Substitutions in a minibinder against a DinB family protein

The target was a DinB family protein from a Chloroflexota bacterium.

Target sequence: MPYDEPADLIASAEATIDTIALLLGDISEEVGDTPGAWSIAQILNHLLDTERRYFARVRRLRTESQPQMKVMPDADVTRLTALQAWKLFYKLRQRHIRLLRSLKPGEWRRSGTLSPIGKVTIAGIIRHMSAHDAAHTAQIARRLSGRPG

Starting binder, 94 residues: MSDDDDAEKVKDIFLALIEIIFALFRRNGFPDEIEEVFKIAKSYWRKNRKVKTPEEASKVIKEMIKKILSQIKDDDIKKQLEKKVKKFLKKVEK

Backbone model:
Amino acid sequence: MPYDEPADLIASAEATIDTIALLLGDISEEVGDTPGAWSIAQILNHLLDTERRYFARVRRLRTESQPQMKVMPDADVTRLTALQAWKLFYKLRQRHIRLLRSLKPGEWRRSGTLSPIGKVTIAGIIRHMSAHDAAHTAQIARRLSGRPG
Amino acid sequence: MSDDDDAEKVKDIFLALIEIIFALFRRNGFPDEIEEVFKIAKSYWRKNRKVKTPEEASKVIKEMIKKILSQIKDDDIKKQLEKKVKKFLKKVEK
């Protein structure tokens, strides 16, 4: 679903928090199910890491003229528990949403490059973030529904 | 490729719909209703984990939407939700 309006993009970013909270409630009710818990911790650590990257990109696009940014390798695996990673992701996403709400309408079109992808805007970064969020919330949901394997 | 793929698609479809609903509520500022909508969505998420066919999944989704719509008093907002859900389901069924 393409998000063309800033308000839609912000709402999507908020909905990620609601959706993960719904899914993590089921984790509490599945005490004793160990195989999904480790994989869910990895997914949440990844979401926290990518949130830091998205937030930094938005800040650079807002403050710099045509910043030249690079997609970094998938490497910084944080060894937080699922709960620790969730709390930090939640806190950072709320800061990120506050930043997005502070943007003037024209700022959503501020641009730079993100190698090797090419030209990006703040709106484009957030659209990509929402798609990335959705893929990983689906992973969490599948882990909660399935057996290890 | 058949049953496992269908089950995963059903879970993805349900989750995507829940995200659309939360996004609509966040966009329109429904703080009084969101807790009840959350409870409804959670209940139907648990039911959805047990469905085995697209027909069962469609029934679960339709029941959930009916209950969520009953929480909305504003007719214009109710129509917005109906329109978004209809558009999403139409896109998915193609």

Nothing here was measured; every structure and every effect on binding is a prediction.

The first candidate carried R27→N in helix 1 of the starting binder, which served as the template. R27 lay against target A7, D8 and A11 and formed a salt bridge with D8. After the substitution, the binder was predicted to bind far more loosely, and it could not be placed reliably. Asparagine, short and neutral, probably lacked the reach and charge to hold D8.

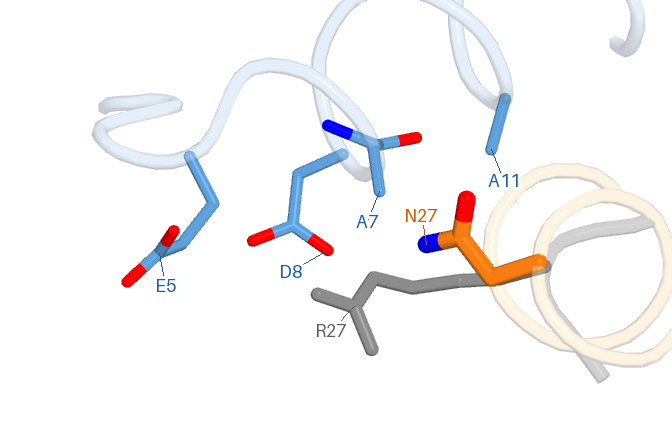
R27→N overlaid on the template's pose, with the old side chain gray, the new one orange and target E5, A7, D8 and A11 blue. Only one of the repeated predictions is pictured each time, with dashes for its possible hydrogen bonds; the discussion ignores those that don't recur across predictions.

F22→Y altered a helix 1 ring that rested on target A15, D18, T19 and L22. This variant was expected to bind about as well as the template, which was retained. Tyrosine kept those contacts except L22, while binder R49 gained a salt bridge with target E29. The ring apparently mattered more than the added hydroxyl.

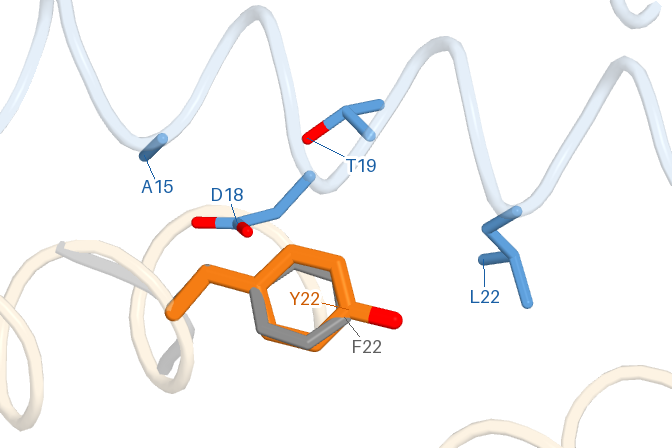
F22→Y with target A15, D18, T19 and L22.

L15→Y/K42→V involved both helices at the interface. In helix 1, L15 touched target T19, L23 and T137; in helix 2, K42 touched target L22. Predicted affinity stood far below the template's, with no dependable pose. Tyrosine may have been too bulky, but the two substitutions could not be judged separately.

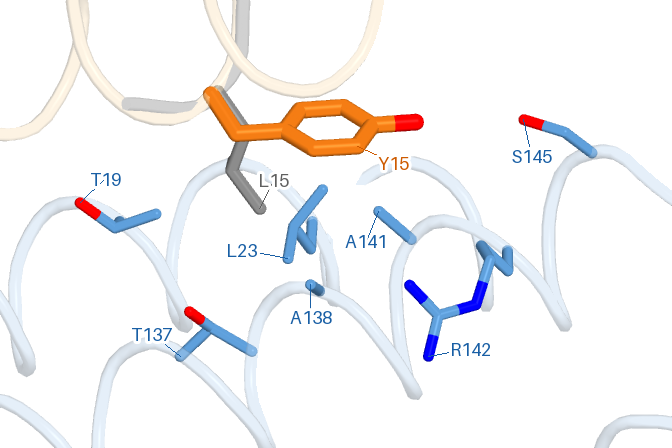
L15→Y overlaid on the template's pose, near target T19, L23, T137 and A141.

R26→Y replaced a helix 1 arginine that lay along target A11 and E14 and paired with the charge of D18. Set against the template, the variant was a much weaker binder in the prediction. Tyrosine touched A11, E14, A15 and D18 and hydrogen-bonded to D18. Beside acidic residues, this broader contact apparently could not make up for the missing positive charge.

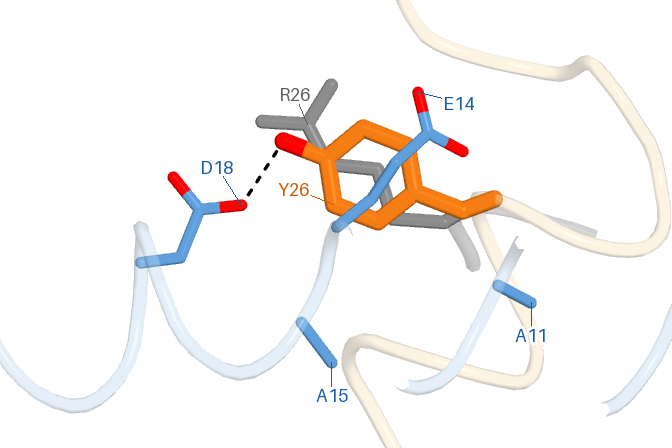
R26→Y with target A11, E14, A15 and D18.

E19→L exchanged a helix 1 glutamate, which touched target T19, for a hydrophobic residue. Following the substitution, the modelled complex was about equally stable, and the template stayed. Leucine met target A15, T19 and A134. Binder E8 and R49 gained salt bridges with target R142 and E29, respectively, while binder F38 lost target A21 and binder K42 lost target L22. Gains and losses may have cancelled.

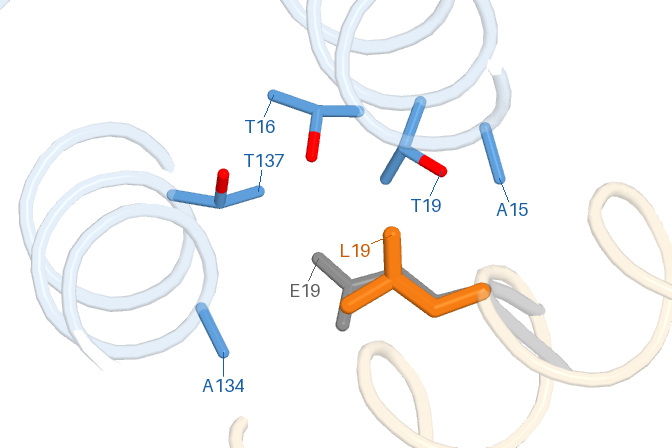
E19→L with target A15, T16, T19, A134 and T137.

F22→N put a small amide in place of the ring covering target A15, D18, T19 and L22. With it introduced, binding was predicted to weaken sharply, and no reliable arrangement emerged. Since tyrosine had been tolerated, the likely cause was the loss of a broad nonpolar face.

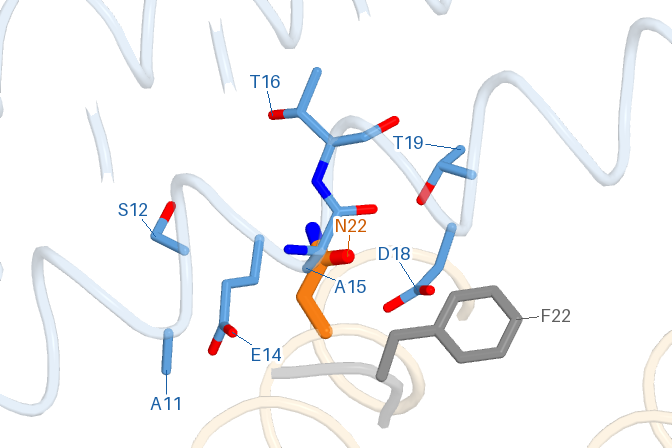
F22→N overlaid on the template's pose, near target A15, D18 and T19.

L15→V shortened the side chain that touched target T19, L23 and T137. After this substitution, the binder was predicted to bind more tightly, and the candidate became the template. Valine touched only T137, so the contacts did not explain the gain. A smaller residue may have let the surrounding surfaces fit together more comfortably.

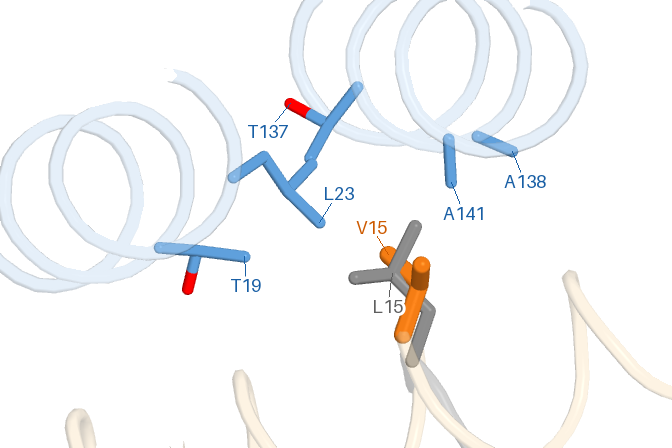
L15→V with target T19, L23, T137, A138 and A141.

Next came A23→F/W45→Y. In helix 1, A23 only grazed target A11 and A15. In helix 2, W45 sat on target L22, L23 and A141 and hydrogen-bonded to D26. The variant was expected to bind about as well as the template and was not adopted. F23 reached target Y3, D8, A11 and S12, Y45 kept only L22 and L23, and binder V15 lost target T137. New packing may have offset the losses, although neither substitution was tested alone.

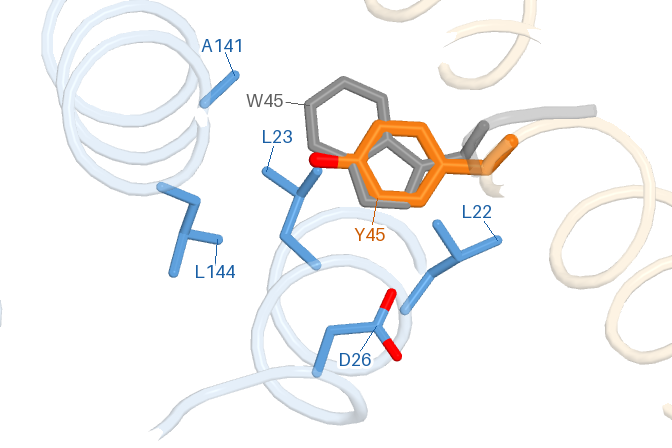
W45→Y with target L22, L23, D26, A141 and L144.

F38→L/K42→F changed neighbouring positions on helix 2. Both old residues leaned on target L22, and F38 also met target A21. Computed affinity stood far below the template's, and the binder's position was uncertain. Removing the ring at 38, crowding position 42, or both could have been responsible.

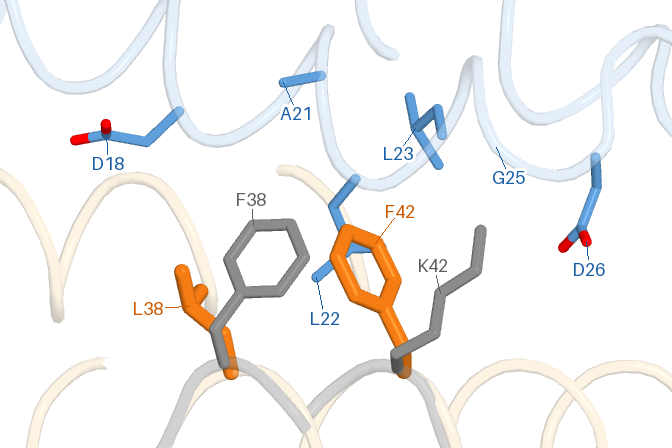
F38→L/K42→F overlaid on the template's pose, near target A21, L22, G25 and D26.

D12→E lengthened the helix 1 acid that formed a salt bridge with target R142. Set against the template, this was a roughly equivalent binder in the prediction, so D12 stayed. Glutamate preserved the bridge and added packing against target A138 and R142. The charge seemed to count for more than side-chain length.

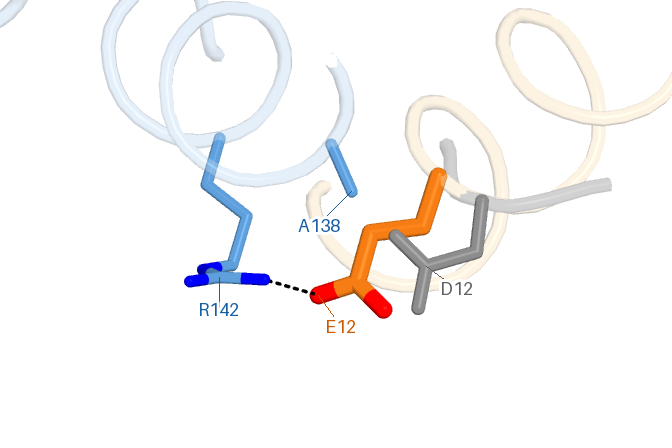
D12→E with target A138 and R142.

E19→D shortened a glutamate that, in this template, only brushed target A15, T19 and A134. Following the substitution, the complex was predicted to be about as stable, and the template was unchanged. Aspartate hydrogen-bonded to target T19 without evident benefit, perhaps because that bond merely replaced one to water.

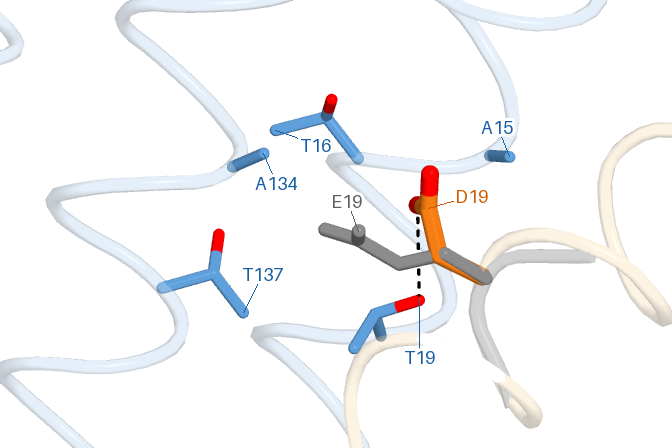
E19→D with target A15, T16, T19, A134 and T137.

F22→Q placed a longer amide where phenylalanine lay over target A15, D18, T19 and L22. With it introduced, binding was expected to weaken greatly, and no trustworthy pose was found. Glutamine's extra reach over asparagine did not help, which supported the inference that this site needed a large, flat, mostly nonpolar side chain.

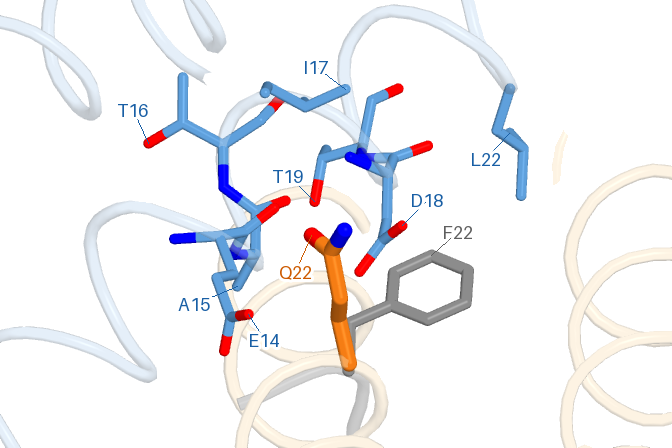
F22→Q overlaid on the template's pose, near target A15, D18, T19 and L22.

R26→Q/R27→K replaced the adjacent arginines. R26 touched target A11 and E14 and bridged to D18, while R27 touched target A7, D8 and A11 and bridged to D8. After these substitutions, the binder was predicted to bind far more loosely and had no well-defined placement. Losing the charge at 26 was a plausible cause, given the tyrosine result, but whether lysine alone could serve at 27 remained open.

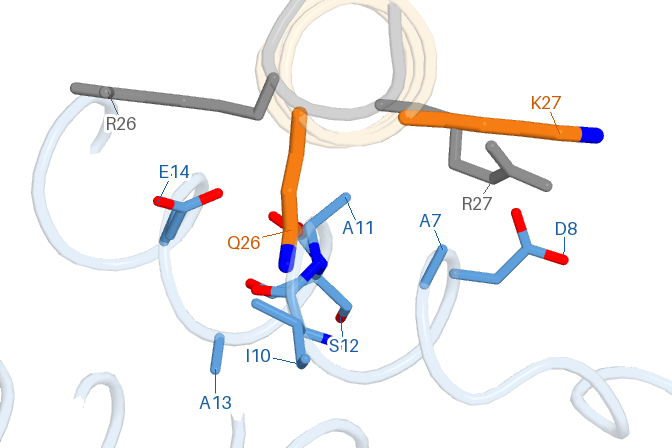
R26→Q/R27→K overlaid on the template's pose, near target A7, D8, A11 and E14.

V15→W put the largest side chain where valine touched target T137. The variant was expected to bind much less tightly than the template. Tryptophan reached target T19, L22, L23 and A141, and binder R26 gained a salt bridge with target E14. However, binder W45 lost target L22, and binder R49 lost its bridge to target D26. The indole probably intruded on helix 2's contacts, consistent with valine outperforming leucine and with the poor showing of the pair containing Y15.

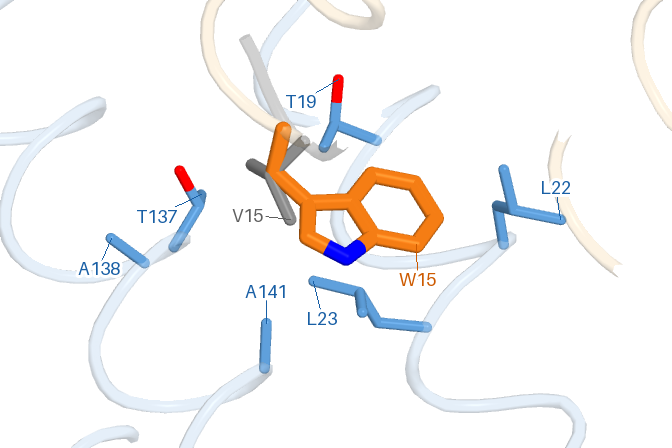
V15→W with target T19, L22, L23, T137, A138 and A141.

E19→F/K42→R replaced the glutamate that skimmed target A15, T19 and A134 and the lysine that rested on target L22. Predicted affinity stood above the template's, and both substitutions were carried forward. F19 lay against target S12 and A15, whereas R42 only lightly touched target A21, L22, G25 and D26. Binder R26 gained a salt bridge with target E14, and binder V15 lost target T137. The ring may have covered small residues well, and arginine may have suited the nearby D26, but neither could be credited alone.

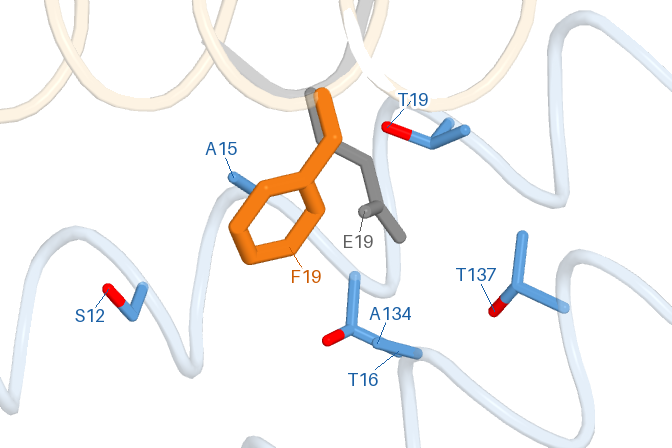
E19→F with target S12, A15, T16, T19, A134 and T137.

The best design overall was therefore L15→V/E19→F/K42→R. It had a confidently modelled interface and was predicted to bind far better than the starting binder.

Final binder: MSDDDDAEKVKDIFVALIFIIFALFRRNGFPDEIEEVFKIARSYWRKNRKVKTPEEASKVIKEMIKKILSQIKDDDIKKQLEKKVKKFLKKVEK

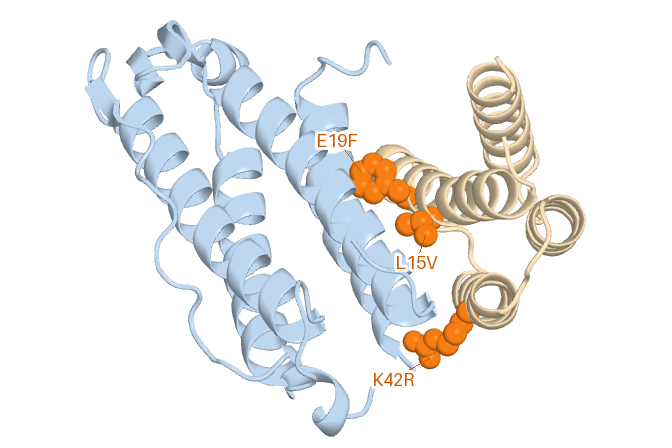
The whole final complex, with the target pale blue, the binder pale orange and the side chains that differ from the start as orange spheres.

Against this target, the predictions favored an aromatic residue, phenylalanine or tyrosine, at binder position 22, over target A15, D18 and T19. They also favored arginines at 26 and 27, facing target E14, D18 and D8. Binder position 15 did best with the small hydrophobic valine, and position 12 accepted either acid opposite target R142. Position 19 tolerated acids or leucine, while phenylalanine there improved predicted binding in company with R42.

On helix 2, the best design kept F38 on target L22, W45 on target L22, L23, A141 and L144, and R46 paired with target D26, though none was varied alone. The predictions argued against amides at binder position 22, bulky rings at 15, and removing the positive charge at 26 or 27. Additional contacts were no guarantee of better predicted binding, especially when they came at the cost of a salt bridge or a neighbour's packing.